The target is a methionine–tRNA ligase from the Patescibacteria group, possibly a single domain of it: MDKKPTITIDDFAKLDIRVGKIIAAEKIPDTDKLIKFSVDLGEEAPRQILSGIAEHFPDPLTLVGKLVPVITNLAPRTIRGHESNGMIMYAVGLPGQGEGENFTTLEPGKEIAVGTLVR

The starting design is a 68-residue minibinder: SSERRAYNEVKNEVIDVIARKYRKGKLSGEERRILYELAAALLGIARAFKDEDLARFLIRYMARLARQ

Folding the sequences together gives this model.
């Protein structure tokens, strides 16, 4: 089990986490694991966000329509020629605990507006 | 189905265009008009495929473009 060092509440407060809705998803051709998401965060345009999770979601279209927490203030990254402008947060199973069965999205307990703050 | 697959390809390409245009800064009047018509065309298709989340996004997007 990886235990990360202690941080302060001021460290956590640097993160801007919002609820976004996945409105499109596709596996990136010529990659083993990358899914490209378009995420509606209530901004003027959807965000492109990449996740290396294709092994857990053979049909990424099953994720379209889900509300998910998104870290929105990460510096843009380029991965295999595709830009990623945020990070979708997932529940990730630990080694030896049925990893394939224990990898999934995190969703709000009720319907809520895109762009809603997560803190 | 082949129709759903073709729809998703068109959807993904149009969304990519929309996202790239916003990253380039303020839109000219001609760019705004073109993006509005593109969004309107996709909206009709999205409704036919019952893609309600995309339809809601496109309606909001088009309303914003009309205000510029």
């Amino acid at each position: 089990m990886d235990k990360k060092p202690t941080i302060t509440i001021d460290d956590f407060a640097k993160l801007d986490i919002r609820v976004g809705k996945i409105i499109a998803a596709e596996k990136i051709p010529d990659t083993d694991k990358l899914i490209k998401f378009s995420v509606d965060l209530g901004e003027e345009a959807p965000r492109q966000i990449l996740s290396g999770i294709a092994e857990h979601f053979p049909d990424p279209l099953t994720l379209v329509g889900k509300l998910v927490p998104v870290i929105t203030n990460l510096a843009p990254r380029t991965i295999r020629g595709h830009e990623s402008n945020g990070m979708i947060m997932y529940a990730v199973g630990l080694p030896g605990q049925g990893e394939g069965e224990n990898f999934t999205t995190l969703e709000p307990g009720k319907e809520i507006a895109v762009g809603t703050l997560v803190r | 189905s082949s129709e759903r697959r073709a729809y998703n390809e068109v959807k993904n390409e149009v969304i990519d265009v929309i996202a790239r245009k916003y990253r380039k800064g303020k839109l000219s009047g001609e760019e705004r008009r073109i993006l509005y018509e593109l969004a309107a065309a996709l909206l009709g298709i999205a409704r036919a495929f019952k893609d309600e989340d995309l339809a809601r996004f496109l309606i909001r997007y088009m309303a914003r473009l009309a205000r510029q």

The site spans target strands bearing I23, A24 and S38 and a loop from G42 to P46, bordered by charged residues including K21, E26, K36 and D40. The binder faces it with its first and third helices. All structures here are computed, and each verdict on binding comes from a prediction of the interface, not a measurement. Each round alters the working design, the best binder so far, and substitutions are carried forward only where stated.

In round 1, E9→A + R64→Y is strongly disfavored by the calculation. Binder E9 has no steady partner, but R64, on the third helix, hydrogen bonds to the backbone of target G42 and E43 and rests against E44. The variant cannot be placed reliably. Losing arginine's hold on the loop is a plausible cause, though it is not isolated.

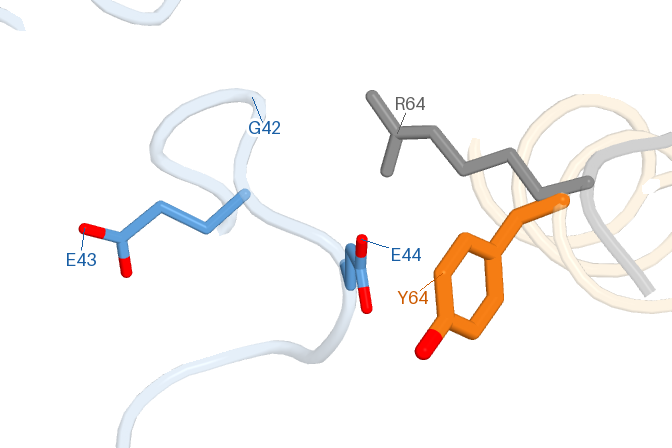
R64→Y, overlaid on the earlier pose by target G42, E43 and E44, with the old side chain gray, the new orange and target residues blue. These views use one predicted model apiece and draw its polar contacts as dashes; the text goes by what most predictions agree on, which may be fewer bonds.

Round 2, N12→R + F57→V, is predicted to diminish binding. Binder R12 adds a salt bridge to target E26, but the small valine keeps target D40 and P46 while giving up I23 and A45. Binder R64 also loses its backbone bonds. These losses appear to outweigh the new charge pair.

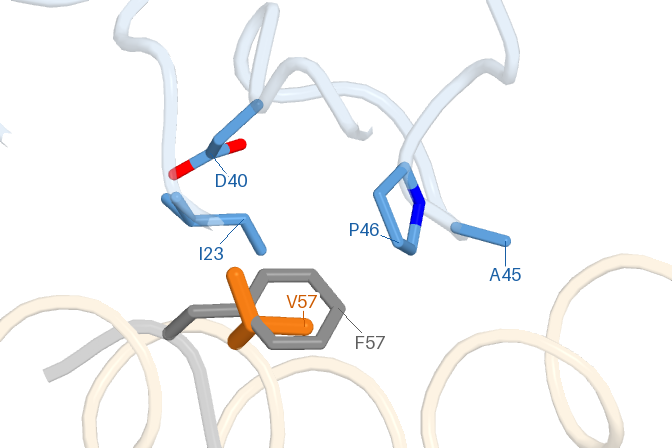
F57→V with target I23, D40, A45 and P46.

With L54→A + R64→M in round 3, the modelled interaction gets much weaker. Binder L54 only grazes target I23, and alanine is shorter still, while methionine cannot donate the hydrogen bonds of R64. No dependable arrangement emerges to show which matters more.

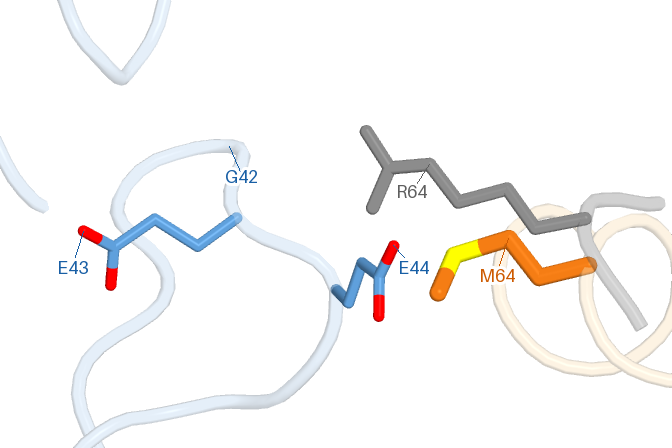
R64→M with target G42, E43 and E44.

Round 4 tries I15→M + F57→Q + R60→I + Y61→F, which is heavily disfavored by the calculation. Binder I15 and Y61 touch the target only lightly, but F57 covers a largely nonpolar patch and R60 pairs with target D40. Removing both ring and charge may be why the binder finds no clear position.

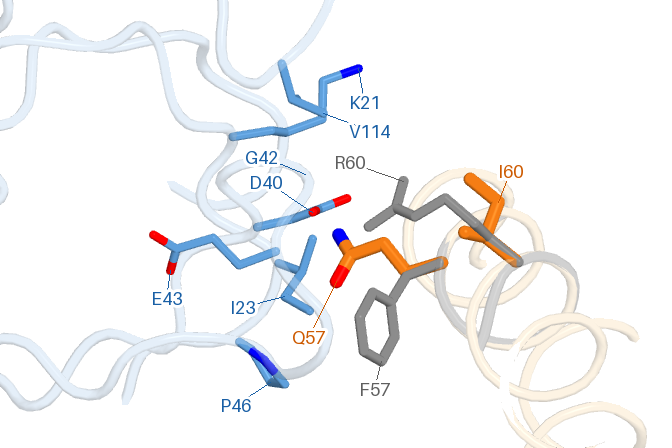
F57→Q + R60→I on the earlier pose, near target I23, D40 and P46.

In round 5, Y61→H + R64→I weakens the modelled interaction. Histidine gains a hydrogen bond to the backbone of target E44, a residue tyrosine only brushed. Isoleucine still lies against E44 but loses the bonds to target G42 and E43, apparently a poor exchange.

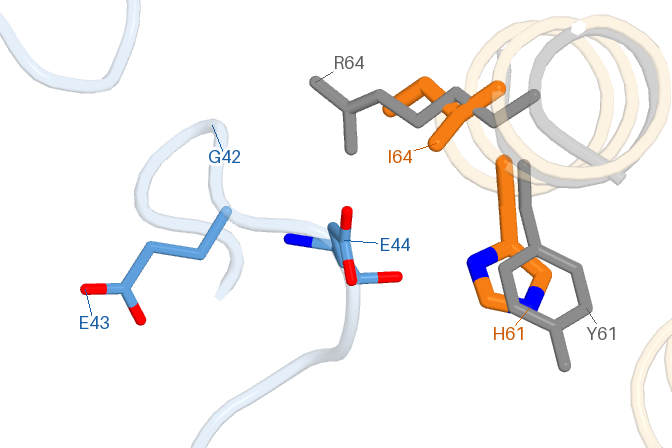
Y61→H + R64→I beside target G42, E43 and E44.

Round 6, N12→A + R64→H, is disfavored by the calculation. Alanine retains little of the contact with target E26. Histidine hydrogen bonds to target E44 instead of the G42 and E43 backbone, suggesting that a shorter donor cannot stand in for arginine.

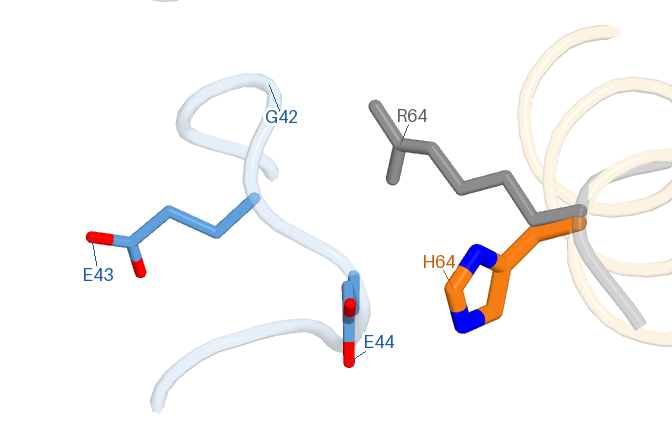
R64→H beside target G42, E43 and E44.

In round 7, I15→F + I18→F + A19→S + L54→V is predicted to boost binding. All four original residues barely reach the target. Now F15, on the first helix, lies against target I23, S38 and P46, binder F18 meets P46, and binder V54 meets I23, while the serine remains loosely engaged. Binder Y22 moves from target E44 and A45 to R47 and N85. Fuller coverage of nonpolar surface probably helps, although no single substitution can be credited. All four enter the working design.

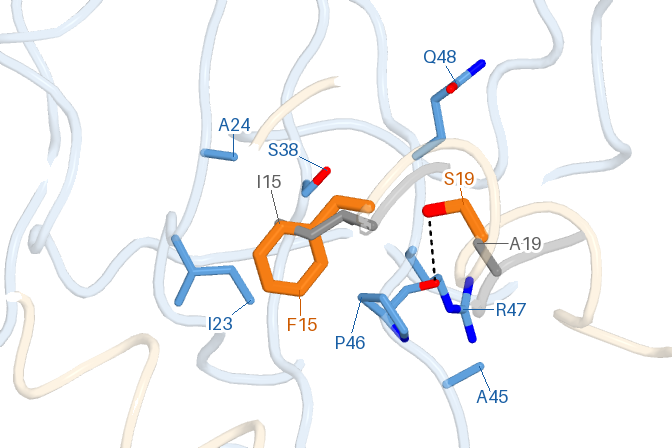
I15→F + A19→S with target I23, S38, P46 and Q48.

Round 8 brings F15→L + D16→S + D53→Y + F57→N, and the modelled interaction gets far weaker. The binder gives up the rings that cover target I23 and P46, along with the aspartates that pair with target K36 and K21. Its placement becomes uncertain, and the blame cannot be apportioned.

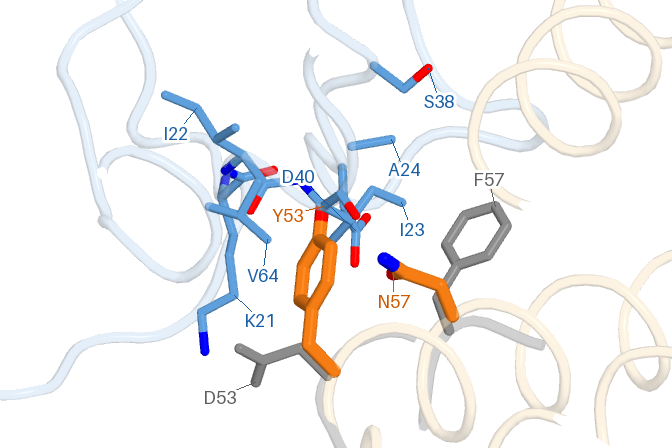
D53→Y + F57→N on the earlier pose, near target K21, I23 and D40.

Y22→I + R64→K, in round 9, is predicted to diminish binding sharply. Tyrosine's hydrogen bond to target R47 and its packing with R47 and N85 give way to isoleucine's contact with A45. Lysine keeps the positive charge and touches target E44, yet loses the backbone bonds, which suggests that charge alone is insufficient at binder position 64.

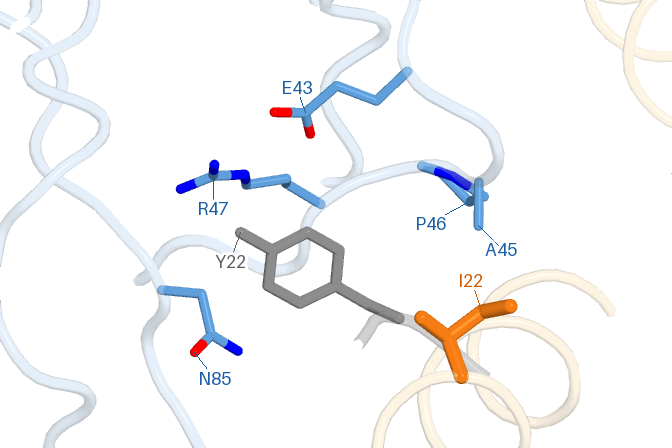
Y22→I with target A45, R47 and N85.

In round 10, F15→L + S19→A + Y22→K + R23→M is strongly disfavored by the calculation. The first helix loses the F15 ring, the S19 hydroxyl, the tyrosine that bonds to target R47 and the arginine that lies against target P76. Lysine near R47 could also be repelled, but the predicted complex is too uncertain to show this.

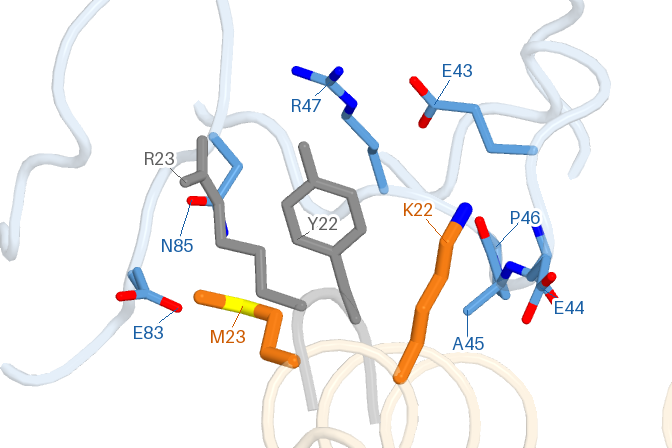
Y22→K + R23→M on the earlier pose, near target R47, E83 and N85.

Round 11, K21→E + D53→E, makes the modelled interaction weaker. The binder's own K21 only brushes target A45, and its replacement has no lasting contact. Binder E53 preserves the salt bridge to target K21 and also reaches G65. Elsewhere, however, binder K11 lets go of target I23 and A24, and binder V54 loses its packing with I23, so the cost may be indirect.

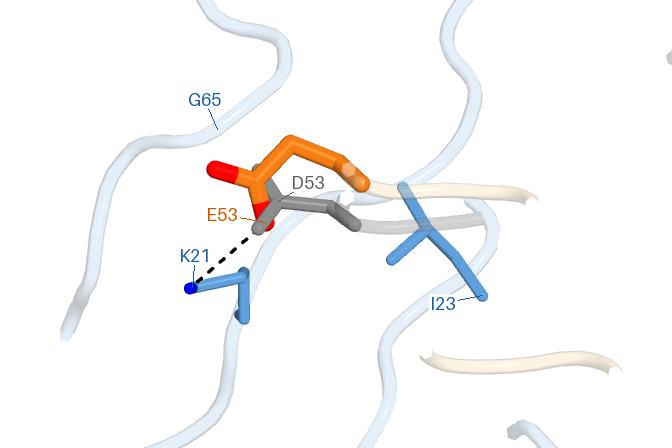
D53→E with target K21, I23 and G65.

In round 12, K11→Y + F15→W is predicted to diminish binding greatly. Binder K11 normally hydrogen bonds to the backbone of target I23 and lies along A24, one helical turn from binder F15. Bulkier rings may not fit against this strand, and the variant has no convincing bound position.

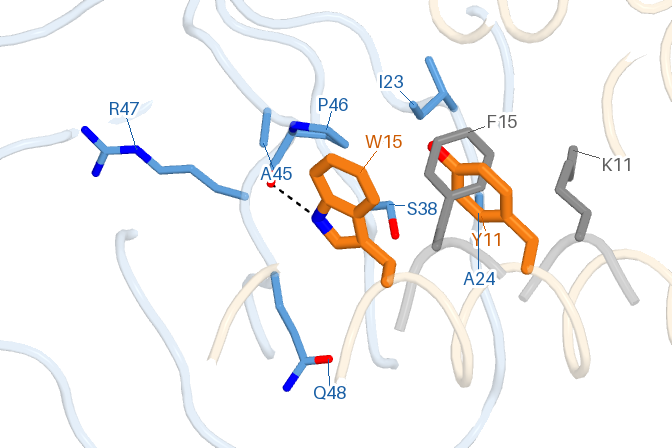
K11→Y + F15→W with target I23, A24, S38 and P46.

With D16→S + F18→M in round 13, the modelled interaction gets much stronger. Binder D16 pairs with target K36 but also sits near the negative target E26. Neutral serine hydrogen bonds to K36 and target Q48, plausibly keeping a polar link without the repulsion. Methionine maintains the contact with target P46, binder S19 gains a bond to the Q48 backbone, and binder Y22 returns to target E44 and A45. The two substitutions are not separated, and D16→S did not rescue round 8, so any benefit from it seems to need the surrounding interface intact. Both join the working design.

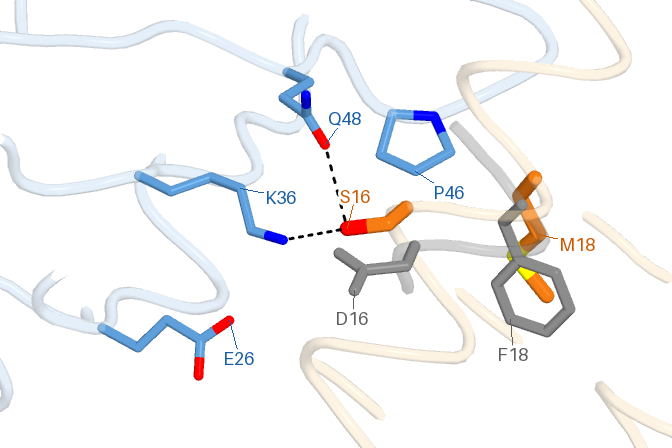
D16→S + F18→M with target E26, K36, P46 and Q48.

Round 14, S19→R + Y61→E, is heavily disfavored by the calculation. Binder S19 bonds to the backbone of target P46 and Q48. Arginine keeps the P46 bond and adds target S38, but the Q48 bond goes, as do those of binder S16, perhaps through crowding. Glutamate loses tyrosine's contact with target A45 and puts a negative charge beside target E44.

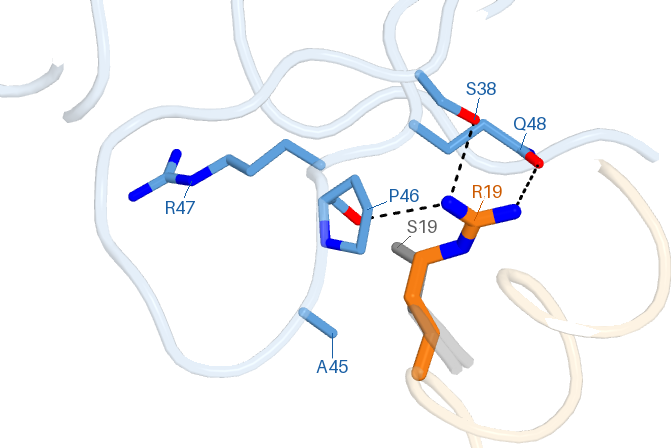
S19→R with target S38, P46 and Q48.

In round 15, Y22→A + Y61→Q is predicted to diminish binding. Both binder tyrosines lie against target E44 and A45, which their replacements scarcely reach. A new salt bridge from binder R23 to target E83 apparently fails to make up for the uncovered loop.

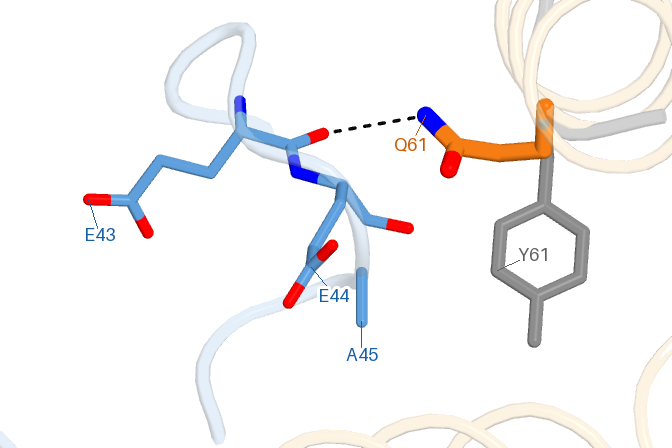
Y61→Q with target E43, E44 and A45.

Round 16 tries K11→W + Y22→K, and the modelled interaction weakens greatly. The substitutions remove the lysine that bonds to the backbone of target I23 and a ring that covers target E44 and A45. Either could matter, as no trustworthy placement remains to inspect.

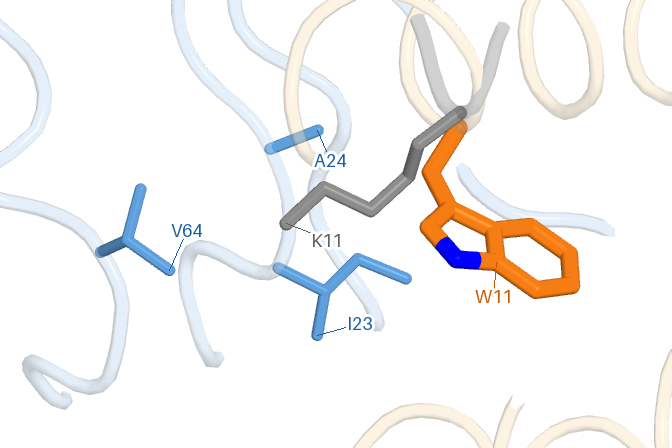
K11→W with target I23, A24 and V64.

K11→E + N12→Y + F15→H + V54→L, in round 17, is strongly disfavored by the calculation. Glutamate cannot donate lysine's hydrogen bond, tyrosine adds bulk by target E26, and histidine offers a more polar ring to target I23 and P46. Leucine merely restores the starting residue. With the binder's position unresolved, these remain possible explanations.

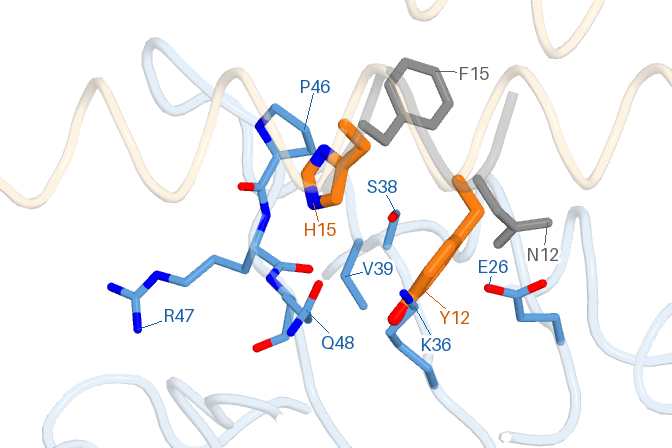
N12→Y + F15→H on the earlier pose, near target E26, S38 and P46.

In round 18, Y22→S + V54→Y is predicted to diminish binding severely. Serine is probably too short to cover target E44 and A45 as tyrosine does, and a large ring may not fit where binder V54 just touches target I23. The variant has no well-defined bound arrangement.

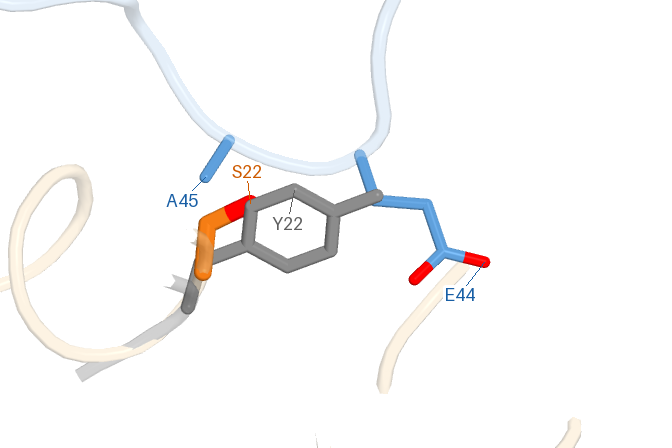
Y22→S on the earlier pose, beside target E44 and A45.

The best design overall comes from round 13. It carries I15→F + D16→S + I18→M + A19→S + L54→V, has a confidently modelled interface, and is predicted to bind much more strongly than the start: SSERRAYNEVKNEVFSVMSRKYRKGKLSGEERRILYELAAALLGIARAFKDEDVARFLIRYMARLARQ

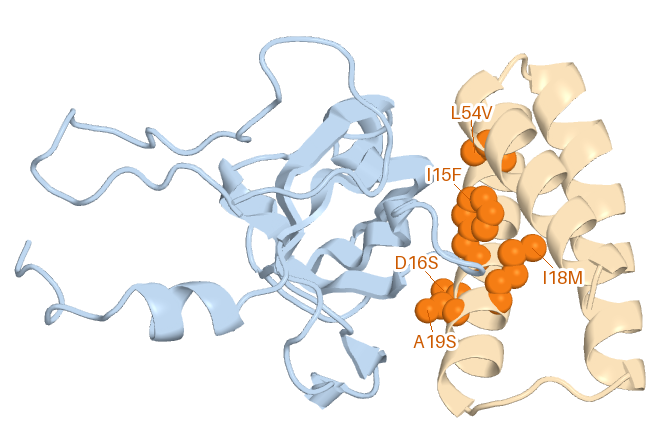
The final complex, with the target pale blue, the binder pale orange and side chains that differ from the start as orange spheres.

The predictions favor a binder that covers target I23 and P46 with nonpolar side chains: phenylalanine at binder positions 15 and 57, supported by methionine at 18 and a compact valine at 54. Tyrosines at binder positions 22 and 61 cover target E44 and A45. At binder positions 16 and 19, small neutral serines suit target K36, Q48 and the nearby backbone. Around this center, binder K11 and R64 bond to the target backbone, while binder D53 and R60 pair with target K21 and D40, respectively.

Because substitutions always come in groups, these preferences are inferences. Even so, every variant that replaces binder K11, F15, Y22, F57, Y61 or R64 is disfavored. The predictions argue against shrinking the aromatic contacts, adding bulk at binder positions 11, 19 or 54, placing acids beside target E26 or E44, and trading backbone hydrogen bonds for an extra salt bridge.